# Designing a minibinder against a DinB-like protein

The surface this binder covers, on a DinB-like domain-containing protein from Chloroflexota, combines a hydrophobic loop and adjoining strand with a helical face bearing histidines, aliphatic side chains and charged groups. The binder has 63 residues arranged in three helices.

Target sequence: MVEFFNQIRTPQWSQPAYPGQGDWNLHALLAHFLSAELGRGELISQVAQGGSGAPPDFKIDEYNLLGVTKLEVESNVTLLDSFWTERVKLAEFVASLSQNDLERRGNDPFLGQTTLCEIIKLTYRHNQIHIREVRGNL

Starting binder: MKSFRELRKEFFDLYQEAGDKEFIDENAELIYEIVVALEPGNLEKAERKVERLRRNLEEFRGR

Predicted starting complex, target first:
Amino acid sequence: MVEFFNQIRTPQWSQPAYPGQGDWNLHALLAHFLSAELGRGELISQVAQGGSGAPPDFKIDEYNLLGVTKLEVESNVTLLDSFWTERVKLAEFVASLSQNDLERRGNDPFLGQTTLCEIIKLTYRHNQIHIREVRGNL
Amino acid sequence: MKSFRELRKEFFDLYQEAGDKEFIDENAELIYEIVVALEPGNLEKAERKVERLRRNLEEFRGR
Repeated sequence: MVEFFNQIRTPQWSQPAYPGQGDWNLHALLAHFLSAELGRGELISQVAQGGSGAPPDFKIDEYNLLGVTKLEVESNVTLLDSFWTERVKLAEFVASLSQNDLERRGNDPFLGQTTLCEIIKLTYRHNQIHIREVRGNL
Repeated sequence: MKSFRELRKEFFDLYQEAGDKEFIDENAELIYEIVVALEPGNLEKAERKVERLRRNLEEFRGR
């Protein structure tokens, strides 16, 4: 993941991440990765502590748009460093969870009621799928 | 063409309706691909994948 973004040259950051399928360039995709990591990190922590997860009426599309818009002002280097920092923190937190913690249930903005285990799997896998699809467009 | 809200609701309803760990595990990749399609607003791709998930659920229930 970090290796993928380290290979991106300066002109490529302005290329569409999904040609014909929306407005994100590669810089915006990286901003989305950081925004999602922050939001999902909070969700994971909250459910692990016995919280109910995202509110049922949570507007994930608005959250994602605002997150990308806010973070796009940062440099690629800052975004990547921040994402890596947050991913390491999340990985350390997840490593501390028991099996009983992983079975706790909460509301995910896309899945609805599900287990913490499934929320974590989505968090990890969704970045990999984004990169796989974007790499095919380069 | 369906909107983001319509497709998210259909996906949400299918995931909740399935409720079965075996089905979710067998379809995990497709489930995550729907989320990835919805995030940048690729609604045509999301719609096709939601329809495939629905068919997979119908087949699973027919077992």

Binder helix 1 lies along target residues P109 to T114 and reaches I60 and D61. Helix 2 follows the target helix from E118 to R132, and helix 3 meets target E133. All structures and outcomes here are computed predictions, with nothing measured in the lab. Each variant is made from the current lead, initially the starting binder, and compared with it.

Variant 1. R8K changes a helix 1 arginine that rests on target I60 and hydrogen-bonds to the P109 backbone. The binder is predicted to bind about as before, so R8 stays. Lysine keeps both contacts and adds target F110, suggesting that either long, basic side chain can serve.

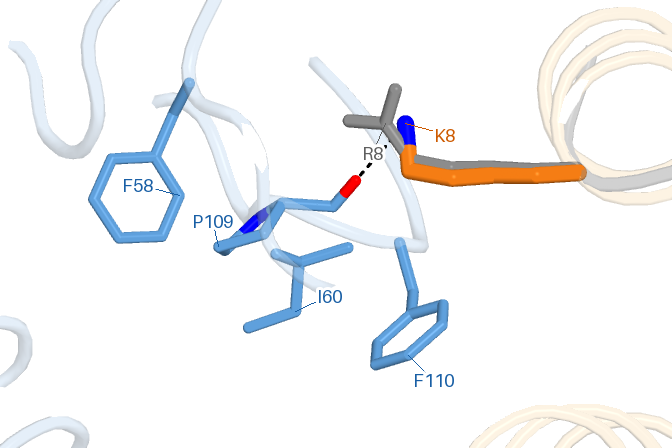
R8K, with the old side chain gray, the new one orange, and target F58, I60, P109 and F110 blue. Dashes in these pictures mark polar contacts in a single prediction; the discussion ignores those that don't recur across predictions.

Variant 2. E33L replaces a helix 2 glutamate that lies against target I129 and forms a salt bridge with R132. In the prediction, it performs worse than the current lead. Leucine still touches I129 but cannot pair with R132, which probably accounts for the loss.

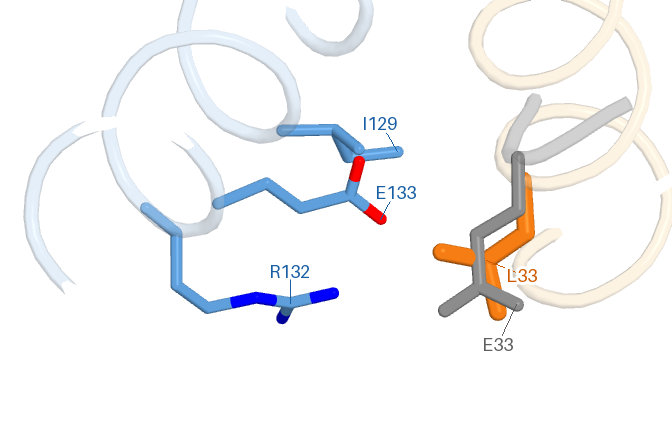
E33L beside target I129, R132 and E133.

Variant 3. E29H alters the glutamate one turn earlier, which pairs with target R125 and R132. The computed consequence for complex formation is a loss. Histidine offers a hydrogen bond to R132 but, being mostly neutral, is likely a poorer partner for these arginines.

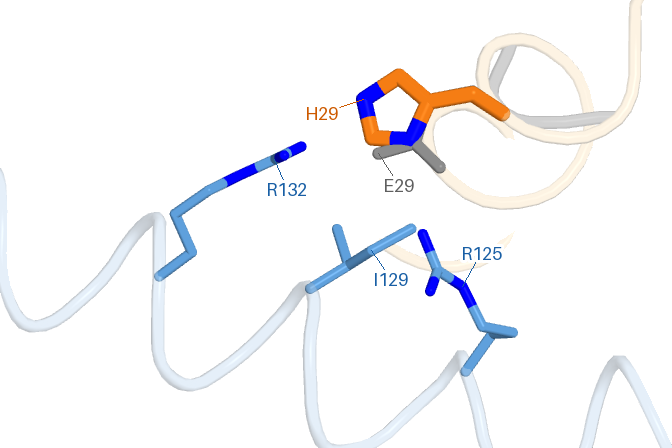
E29H with target R125, I129 and R132.

Variant 4. F11Y adds a hydroxyl to a helix 1 ring seated against target F110 and L111. This is expected to make binding far weaker. Tyrosine hydrogen-bonds to the F110 backbone but leaves L111, and binder Y15 loses its hydrogen bond to target T114. Accommodating the polar tip may disturb the helix's fit.

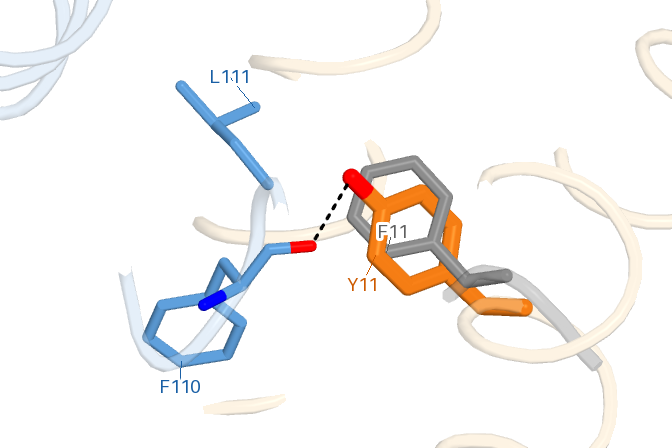
F11Y next to target F110 and L111.

Variant 5. F12S removes the neighboring ring, which covers target L111 and G112. Modelling suggests better binding, and this variant becomes the current lead. Serine only grazes the strand, while binder F4 gains contact with target F110. A smaller residue may let helix 1 settle more comfortably.

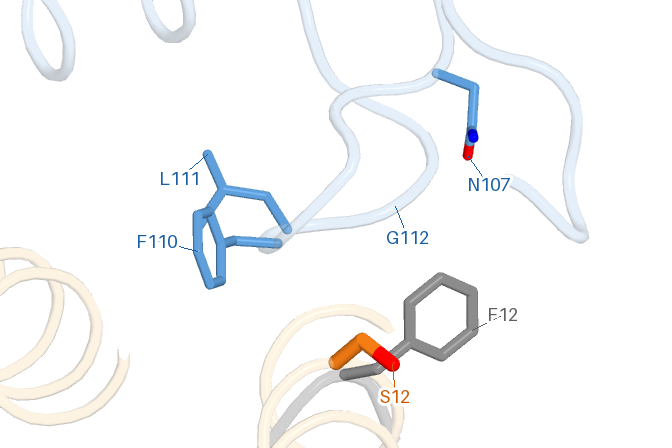
F12S with target N107, F110, L111 and G112.

Variant 6. F11I puts a branched aliphatic side chain in place of the ring touching target F110 and L111. Predicted association seems to hold, and the current lead is kept. Isoleucine scarcely reaches F110, but binder R8 now meets that ring and binder S12 meets L111, perhaps compensating.

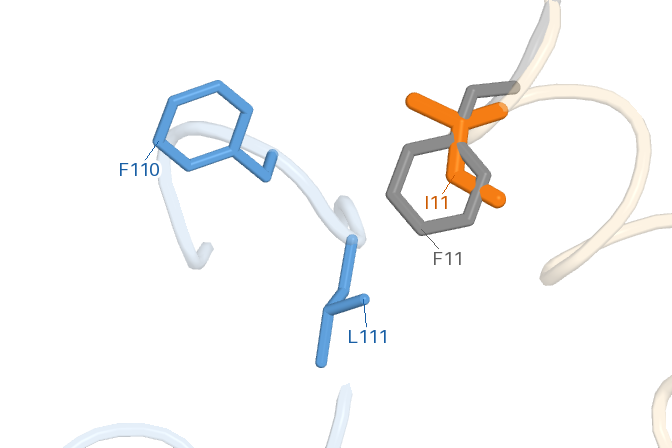
F11I beside target F110 and L111.

Variant 7. Q16N+L38E changes a helix 1 glutamine that hydrogen-bonds to the backbone of target L111 and Q113, and a helix 2 leucine resting on target F110. The binder is predicted to bind much less readily. Both new side chains make only glancing contact. Asparagine may be too short, and a carboxylate is poorly suited to an aromatic face, but their effects cannot be separated here.

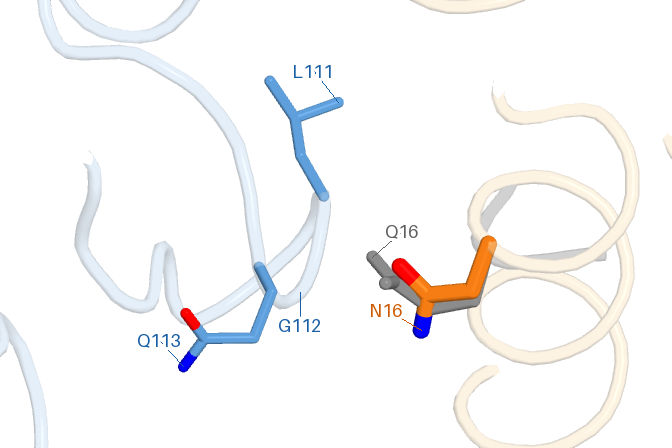
Q16N facing target L111, G112 and Q113.

Variant 8. R5V+E39D replaces a helix 1 arginine near the similarly charged target K59, and shortens a helix 2 glutamate that hydrogen-bonds to target H32 and H130 and touches F110. The modelled variant performs far worse than the current lead. Valine finds no stable partner, while aspartate bonds to target H32, N64 and H126, giving up H130 and F110. Shorter reach may matter, although R5V could also contribute.

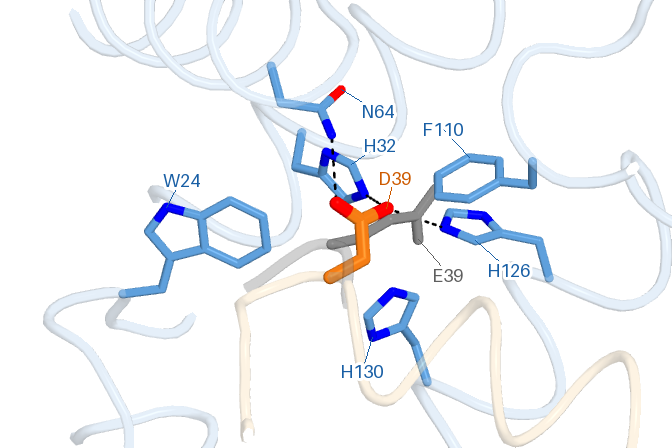
E39D among target H32, N64, F110, H126 and H130.

Variant 9. F11W+P40L enlarges both the ring against target F110 and L111 and the helix 2 proline against target Y18 and W24. The predicted result is a large loss in binding. Both keep those partners, with tryptophan adding a hydrogen bond to the F110 backbone and leucine reaching target H130. Elsewhere, binder V36 loses target H126 and binder N42 loses target Q21, so bulk at either site may displace neighbors.

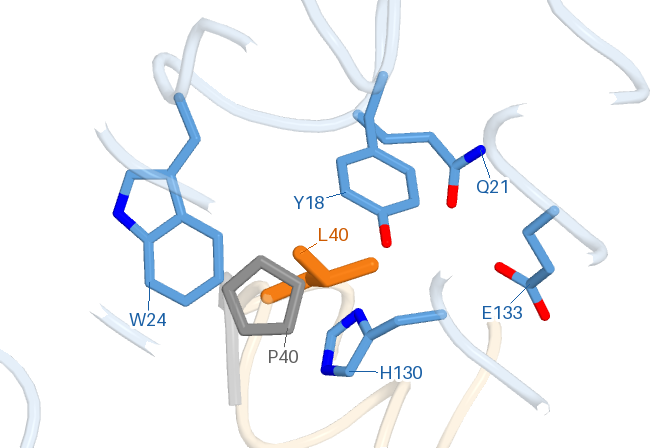
P40L with target Y18, Q21, W24 and H130.

Variant 10. Y32F+E33M, in helix 2, changes a tyrosine lying across target K121, L122 and R125, and the glutamate touching target I129 and R132. The pair is expected to weaken binding. Phenylalanine preserves the ring's contacts, whereas methionine keeps only I129. The missing salt bridge is the likelier cause, as with E33L, though Y32F is not tested alone.

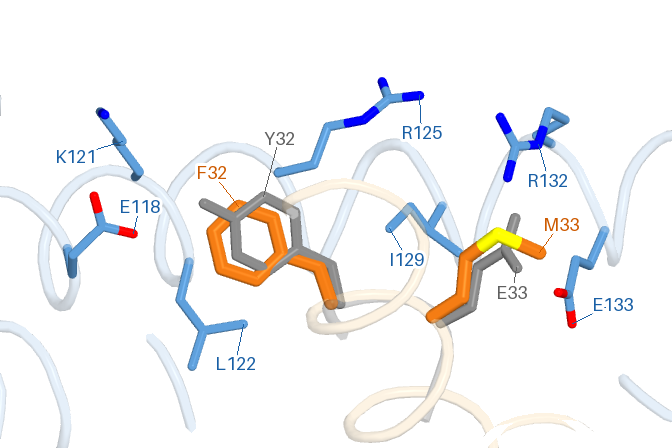
Y32F+E33M along target K121, L122, R125, I129 and R132.

Variant 11. K45R exchanges the helix 3 lysine that forms a salt bridge with target E133. The calculation suggests essentially unchanged binding, and K45 stays. Arginine makes the same bridge, so charge probably matters more than shape here.

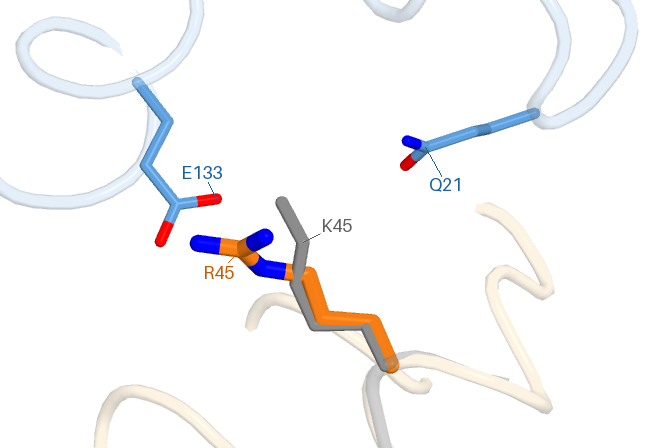
K45R near target Q21 and E133.

Variant 12. E39A trims the glutamate that hydrogen-bonds to target H32 and H130 and leans on F110. Modelled association seems to deteriorate. Alanine merely brushes target W24, H32 and H130, and the likely cost is that a methyl group cannot hydrogen-bond to the histidines.

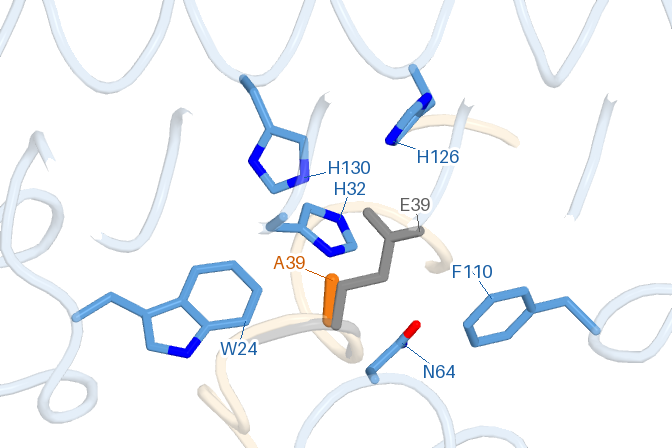
E39A among target W24, H32, F110 and H130.

Variant 13. E33K reverses the charge of the residue that touches target I129 and pairs with R132. The binder is predicted to bind less readily. Lysine retains I129 but brings positive charge close to R132. Leucine, methionine and lysine all preserve the packing, which points to the carboxylate as what they lack.

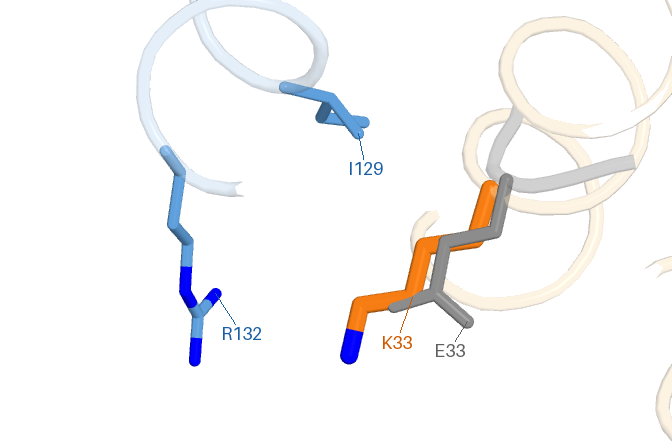
E33K beside target I129 and R132.

Variant 14. F11L+P40A shrinks the phenylalanine on target F110 and L111 and the proline on target Y18 and W24. It performs better in the prediction and becomes the current lead, carrying F12S with it. Leucine only skims F110 and alanine keeps Y18, while binder R5 gains a salt bridge with target D61 and binder R8 contacts F110. Less bulk may ease the seating of helix 1, or alanine may suit helix 2 better, but neither substitution can be credited alone.

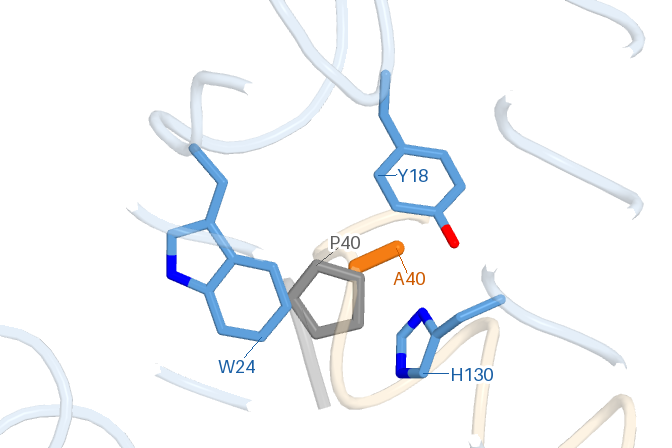
P40A with target Y18, W24 and H130.

Variant 15. V36K puts a lysine where a helix 2 valine nestles among target H126, I129 and H130. Binding is expected to be much weaker than for the current lead. Lysine reaches target Y18 and pairs with E133 but leaves H126, and binder E39 loses target H32. The long, charged chain probably disrupts a snug site by more than a salt bridge can repay.

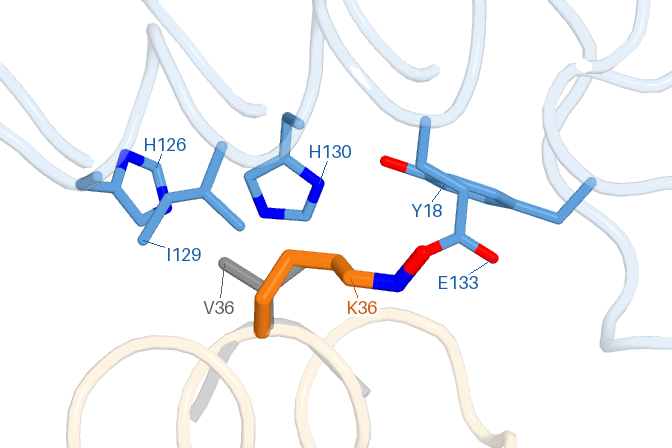
V36K among target Y18, H126, I129, H130 and E133.

Variant 16. R5F+E29R replaces the arginine that now touches target K59 and pairs with D61 and E62, and the glutamate paired with target R132. Modelling suggests far poorer binding. The binder cannot be placed reliably, so no contacts are available to explain the result. Removing favorable charge pairs on both helices is a plausible cause.

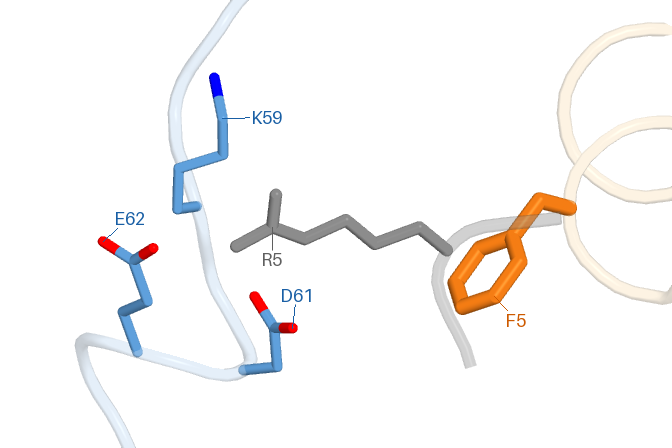
R5F, with the variant overlaid on the earlier design's pose, near target K59, D61 and E62.

Variant 17. Q16S shortens the glutamine that hydrogen-bonds to the backbone of target L111 and Q113. Predicted association seems to hold, and Q16 stays. Serine makes no lasting contact, so those bonds appear dispensable. That casts suspicion on L38E in variant 7, although the lead and the replacement at position 16 were different there.

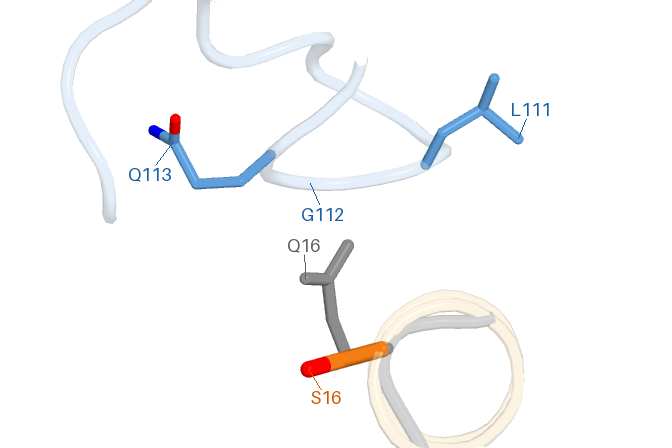
Q16S facing target L111, G112 and Q113.

The best design overall is variant 14, which carries F11L+F12S+P40A. It is predicted to bind far better than the starting binder, and its interface is modelled with confidence.

Final binder: MKSFRELRKELSDLYQEAGDKEFIDENAELIYEIVVALEAGNLEKAERKVERLRRNLEEFRGR

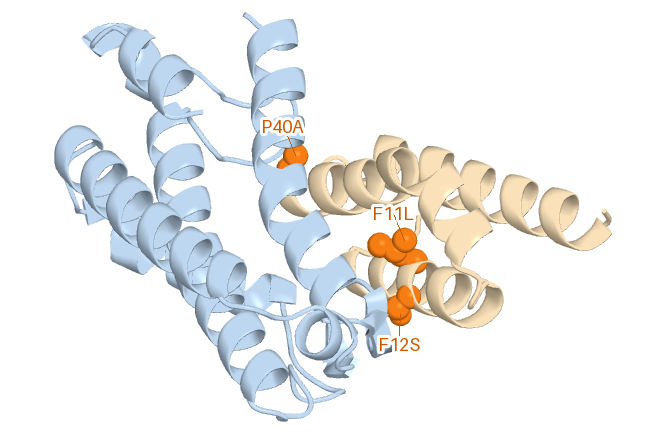
The final complex, with the target pale blue, the binder pale orange, and the side chains from F11L, F12S and P40A as orange spheres.

The predictions favor a binder whose helix 2 matches this target in both charge and shape. They prefer acidic side chains at binder positions 29 and 33, facing target R132, a glutamate at 39 to reach target H32 and H130, and a compact hydrophobic residue at 36. Binder F4, Y15, Y32, V35 and L38 supply further packing, though none is tested alone. Positive charges at binder positions 5 and 45 meet acidic target residues, and either lysine or arginine serves at 8 and 45.

Modest size is favored elsewhere on the binder: serine at 12, and leucine at 11 together with alanine at 40. The things to avoid, on these predictions, are larger rings with hydrogen-bond donors at 11, a long charged residue at 36, and loss of the glutamates at 29, 33 and 39. Charge at 38 and bulk at 40 are also suspect, though each appears only alongside another substitution.